# Mutating an antibody Fv against bacterial YhbY

The starting design was an antibody Fv modelled with its CDR loops spread across helices, strands and loops of YhbY, a bacterial RNA-binding protein involved in ribosome assembly.

Target sequence: MKSDQKKLLRAQAHALKPVVITGQAGLSEAVLNEINLALEHHELIKVRLNAADREARKEMSDRICTELKAELVQTLGHIAVIYRLNPEKH

Starting design: VH: EVQLVQSGAEVKKPGSSVKVSCKASGGTFSDLIFSWVRQAPGQGLEWMGVIYVYDGITNYAQKFQGRVTITADESTSTAYMELSSLRSEDTAVYYCARKEEDDDGPPYWGQGTLVTVSS VL: NFMLTQPHSVSESPGKTVTISCTRSSGSSGDDTIQWYQQRPGSAPTTVIYEAKYRASGVPDRFSGSIDSSSNSASLTISGLKTEDEADYYCQSDDHVDEIEVFGGGTKLTVL

All structures here were computed, and every outcome is a prediction drawn from them rather than a measurement. Numbering is sequential along each chain. Binder residues are marked VH or VL, and unmarked residues belong to the target.

CDR-H2 lay along the helix carrying R10, A11 and H14, while CDR-L3 reached H14, P18, L76 and I79. The backbone of VH D102 hydrogen-bonded to the strand at T75. Acidic side chains met the target's arginines: VH E101 paired with R10, VH D104 with R54, VL D31 with R48 and VL E51 with R57.

## Trial 1: VL E51R+D98S

VL E51R+D98S was predicted to be strongly deleterious, so the starting design remained the current lead. VL E51 had formed a salt bridge with R57, whereas VL D98 only grazed K17. The variant could not be placed reliably, leaving its contacts unknown. Repulsion from R57 is plausible, but neither mutation was tested alone.

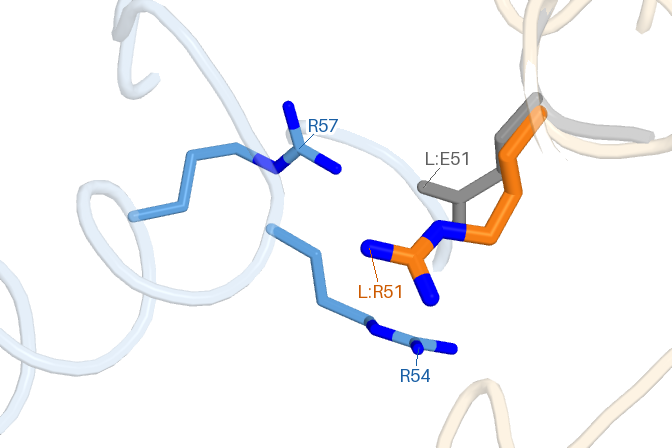
VL E51R laid onto the starting pose, with the old side chain gray, the new one orange and target R54 and R57 blue. Each close-up shows one of several predicted models, with close polar atoms joined by dashes; only those that persist from model to model count as bonds in the text.

## Trial 2: VH Y54R + VL H96Y

Predicted binding was reduced by VH Y54R + VL H96Y. VH Y54 had rested against R10 and hydrogen-bonded to Q74. Arginine lost that bond and put a positive charge beside R10. VL Y96 kept the histidine's contact with L76 and added G77, but the backbone bond between VH D102 and T75 disappeared. Either mutation could have been responsible.

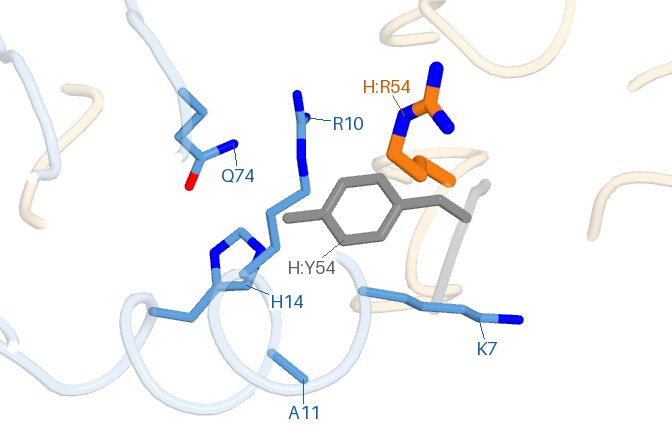
VH Y54R with target K7, R10, A11, H14 and Q74.

## Trial 3: VL E99F

The calculation favored VL E99F, which became the current lead. Glutamate had both touched and hydrogen-bonded to H14, and phenylalanine kept only the packing. An aromatic ring against the imidazole may have been worth more than the polar bond. Elsewhere, VL E51 gained contact with R54 and VL D31 lost its salt bridge to R48.

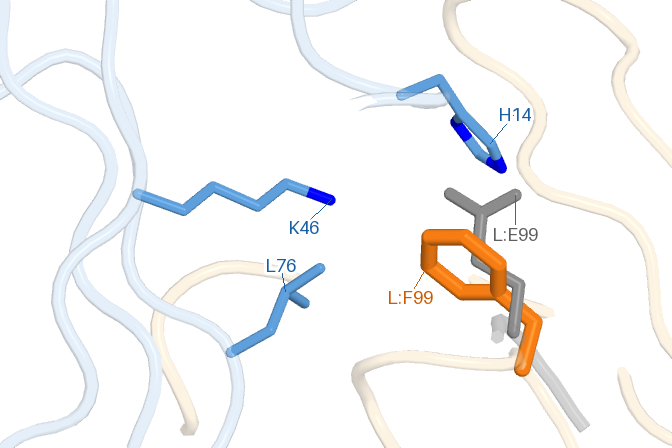
VL E99F with target H14, K46 and L76.

## Trial 4: VH D55S

VH D55S was predicted to be deleterious and was dropped. Serine preserved the aspartate's contact with A11 and its hydrogen bond to H14, so the direct contacts did not explain the result. The cost may have been indirect: VH Y54 moved from R10 and H14 toward K7 and A11, and VH D31 lost a salt bridge with R10.

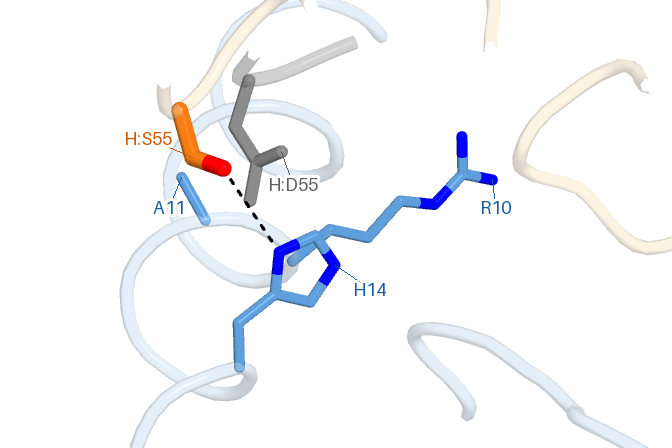
VH D55S with target R10, A11 and H14.

## Trial 5: VH I57K

VH I57K left predicted binding essentially unchanged, and the current lead stood. Lysine lay against H14 as isoleucine had, presumably because its methylene chain could stand in for the branched hydrocarbon.

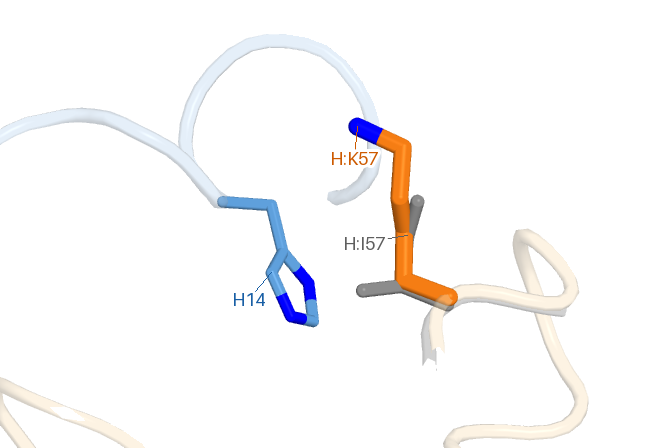
VH I57K with target H14.

## Trial 6: VH E101R

VH E101R was disfavored by the calculation. Both side chains contacted R10, but a salt bridge gave way to neighbouring positive charges, a likely source of the penalty. VH D31 also lost its pairing with R10, and VH Y54 its hydrogen bond to H14.

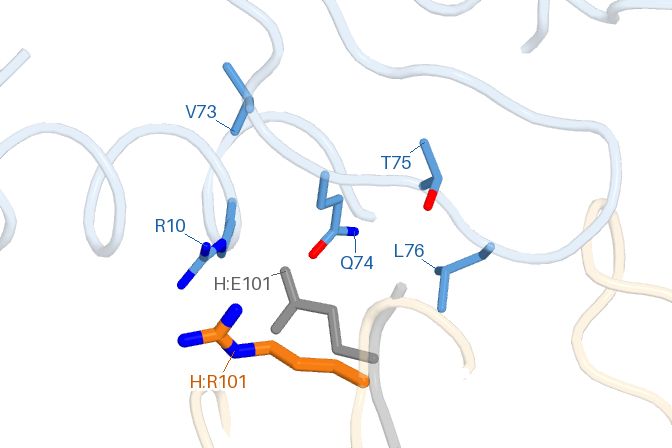
VH E101R with target R10, V73, Q74, T75 and L76.

## Trial 7: VH D102R

With VH D102R, predicted binding was reduced. Aspartate had held T75 through hydrogen bonds that included a backbone-to-backbone link, whereas arginine hardly reached it. Main-chain bonds can depend on side-chain identity, and the longer, positive residue probably kept the loop from seating against the strand.

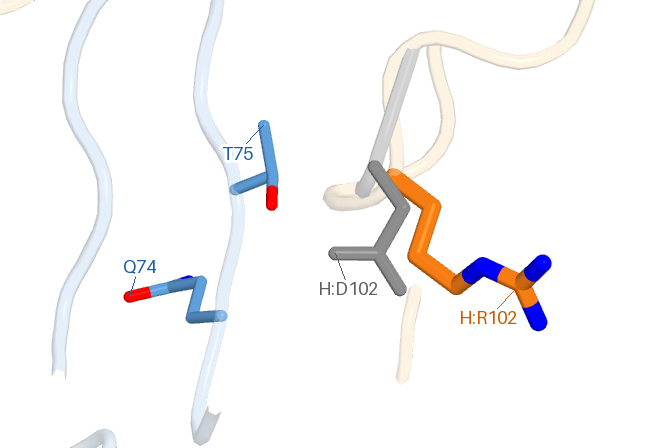
VH D102R with target Q74 and T75.

## Trial 8: VL S29L+G30L

VL S29L+G30L was predicted to be strongly beneficial and became the current lead. Both original residues had only brushed R48. Afterwards, VL L29 had no persistent target contact, while the backbone of VL L30 hydrogen-bonded to H78. VL D31 gained packing and a backbone bond to R48, although CDR-H3 gave up some hydrogen bonds.

Since neither leucine side chain made a steady contact, the gain may have come from reshaping CDR-L1. Replacing glycine restricts a loop's flexibility, but the credit belongs to the pair.

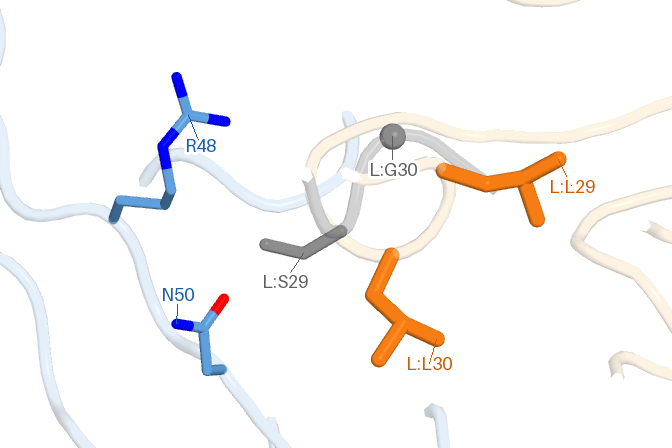
VL S29L+G30L with target R48 and N50.

## Trial 9: VH D55S + VL F99Y

The calculation disfavored VH D55S + VL F99Y. The tyrosine stayed against H14 and added hydrogen bonds to its backbone and to K46. VH S55 kept the A11 contact but lost the bond to H14, and VH Y54 again shifted toward K7, leaving R10, H14 and Q74. The resemblance to trial 4 suggests that a disturbed CDR-H2 outweighed the new bonds.

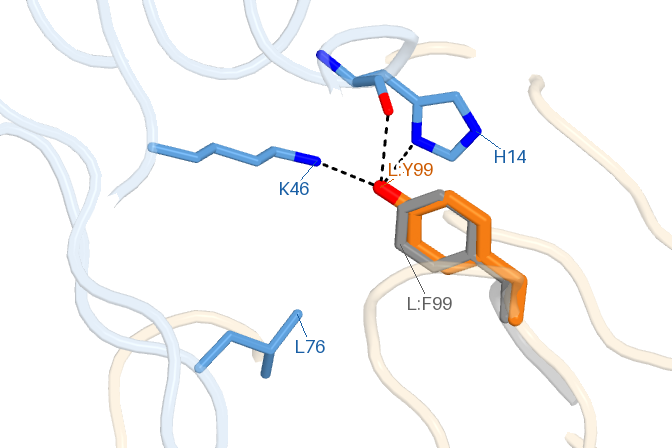
VL F99Y with target H14, K46 and L76.

## Trial 10: VL D31N+V97W

Predicted binding was sharply reduced by VL D31N+V97W. VL N31 still touched R48 but lacked the aspartate's backbone bonds to R48 and H78. Valine had fitted against P18 and I79, while tryptophan reached only P18. Salt bridges from VL D32 to R48 and from VL D98 to K17 also vanished. Lost charge, excess bulk or both may have unsettled these loops.

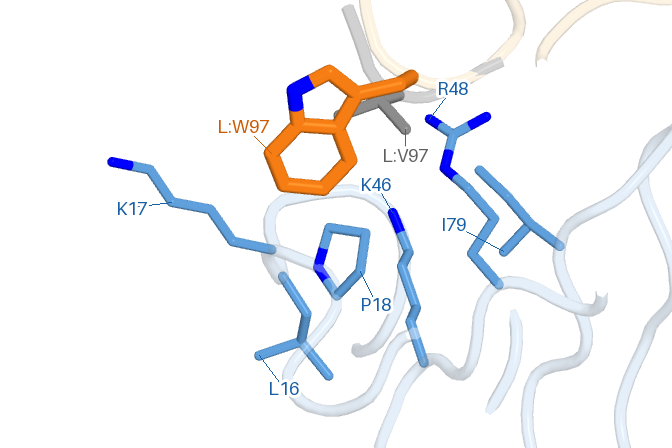
VL V97W with target L16, K17, P18, K46, R48 and I79.

## Trial 11: VL D98G+F99M

VL D98G+F99M was strongly disfavored by the calculation. Glycine removed the salt bridge to K17, while methionine took over the phenylalanine's contact with H14. The Fv shifted on the target, and VH D31 and VH Y54 lost polar contacts. A looser, less acidic CDR-L3 is a plausible cause, though the missing aromatic ring could also have mattered.

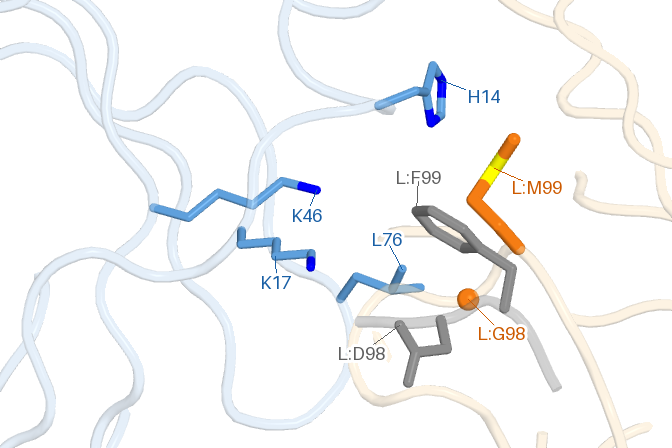
VL D98G+F99M with target H14, K17, K46 and L76.

## Trial 12: VH D55S+T58P

Predicted binding was improved by VH D55S+T58P, which became the current lead. VH S55 rested against H14, replacing the aspartate's A11 contact and H14 hydrogen bond. Neither threonine nor proline at VH 58 steadily touched the target. VH D102 regained a bond to T75, and VH Y54 lost its bond to Q74.

Unlike in trials 4 and 9, VH Y54 stayed on R10 and H14. Proline may have held CDR-H2 in a shape that accommodated serine, but it was never tested alone.

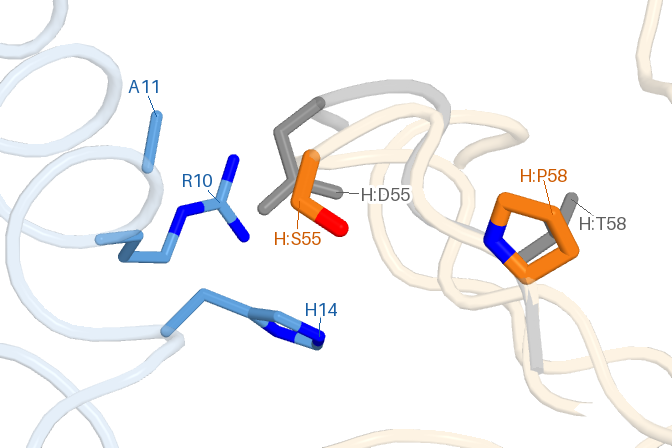
VH D55S+T58P with target R10, A11 and H14.

## Trial 13: VH E101Y + VL F99Y

VH E101Y + VL F99Y was predicted to be neutral and was not kept. VH Y101 settled against L76, giving up the glutamate's salt bridge to R10 and hydrogen bond to Q74. VL Y99 again added bonds to K46 and the H14 backbone. Gains may have offset losses, or each mutation may have mattered little.

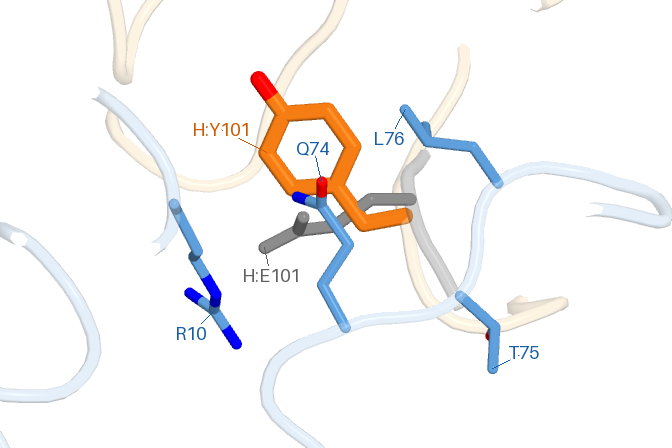
VH E101Y with target R10, Q74, T75 and L76.

## Trial 14: VL F99H

Predicted binding was about the same with VL F99H, so phenylalanine stayed. Histidine kept the packing against H14 and added a hydrogen bond to its backbone. Ring contact seemed to count for more than extra polar bonds, which must repay the cost of displacing water.

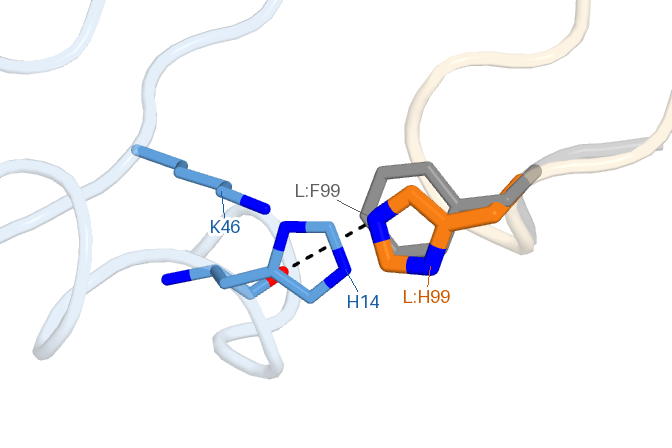
VL F99H with target H14 and K46.

## Trial 15: VH Y54F+S55N

VH Y54F+S55N was predicted to be deleterious. Lacking the hydroxyl, VH F54 lost the hydrogen bond to H14, along with packing against H14 and Q74, and retained only R10. VH N55 exchanged serine's packing against H14 for a hydrogen bond. The lost tyrosine contacts are a reasonable suspect, though asparagine may have contributed.

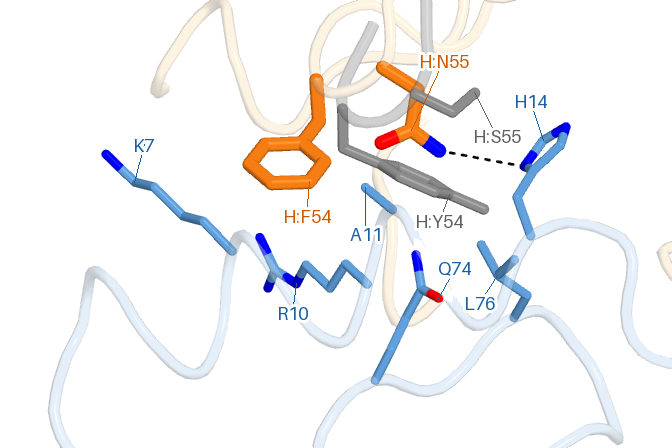
VH Y54F+S55N with target K7, R10, A11, H14, Q74 and L76.

## The best design and what YhbY wants from a binder

The best design came from trial 12 and carried VH D55S+T58P and VL S29L+G30L+E99F. Its complex was modelled with confidence, and its predicted binding was greatly improved over the start.

Final design: VH: EVQLVQSGAEVKKPGSSVKVSCKASGGTFSDLIFSWVRQAPGQGLEWMGVIYVYSGIPNYAQKFQGRVTITADESTSTAYMELSSLRSEDTAVYYCARKEEDDDGPPYWGQGTLVTVSS VL: NFMLTQPHSVSESPGKTVTISCTRSSGSLLDDTIQWYQQRPGSAPTTVIYEAKYRASGVPDRFSGSIDSSSNSASLTISGLKTEDEADYYCQSDDHVDFIEVFGGGTKLTVL

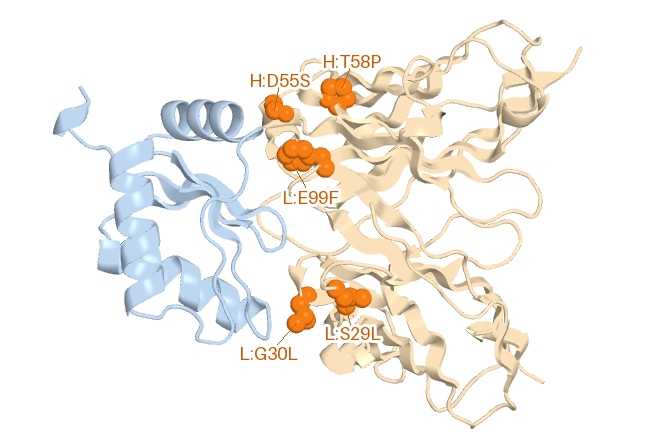
The final complex, with the target pale blue, the binder pale orange and side chains that differ from the start as orange spheres.

The predictions favored an acidic binder for this basic surface. In the final model, VH D31 and VH E101 paired with R10, VL D32 with R48, VL E51 with R57 and VL D98 with K17. Around H14 they favored aromatic rings, with tyrosine at VH 54 and phenylalanine or histidine at VL 99, while VH 57 accepted isoleucine or lysine. The compact VL V97 covered P18 and I79.

Loop shape appeared to matter too. The favored designs kept aspartate at VH 102 against T75 and presented the CDR-L1 backbone to R48 and H78, with leucines at VL 29 and 30. Serine at VH 55 was favored only alongside proline at VH 58.

The predictions argued against arginine facing R10 or T75. They also disfavored variants that removed the acid at VL 31, 51 or 98, enlarged VL 97 or dropped the VH Y54 hydroxyl, although each of those changes was seen only with another mutation.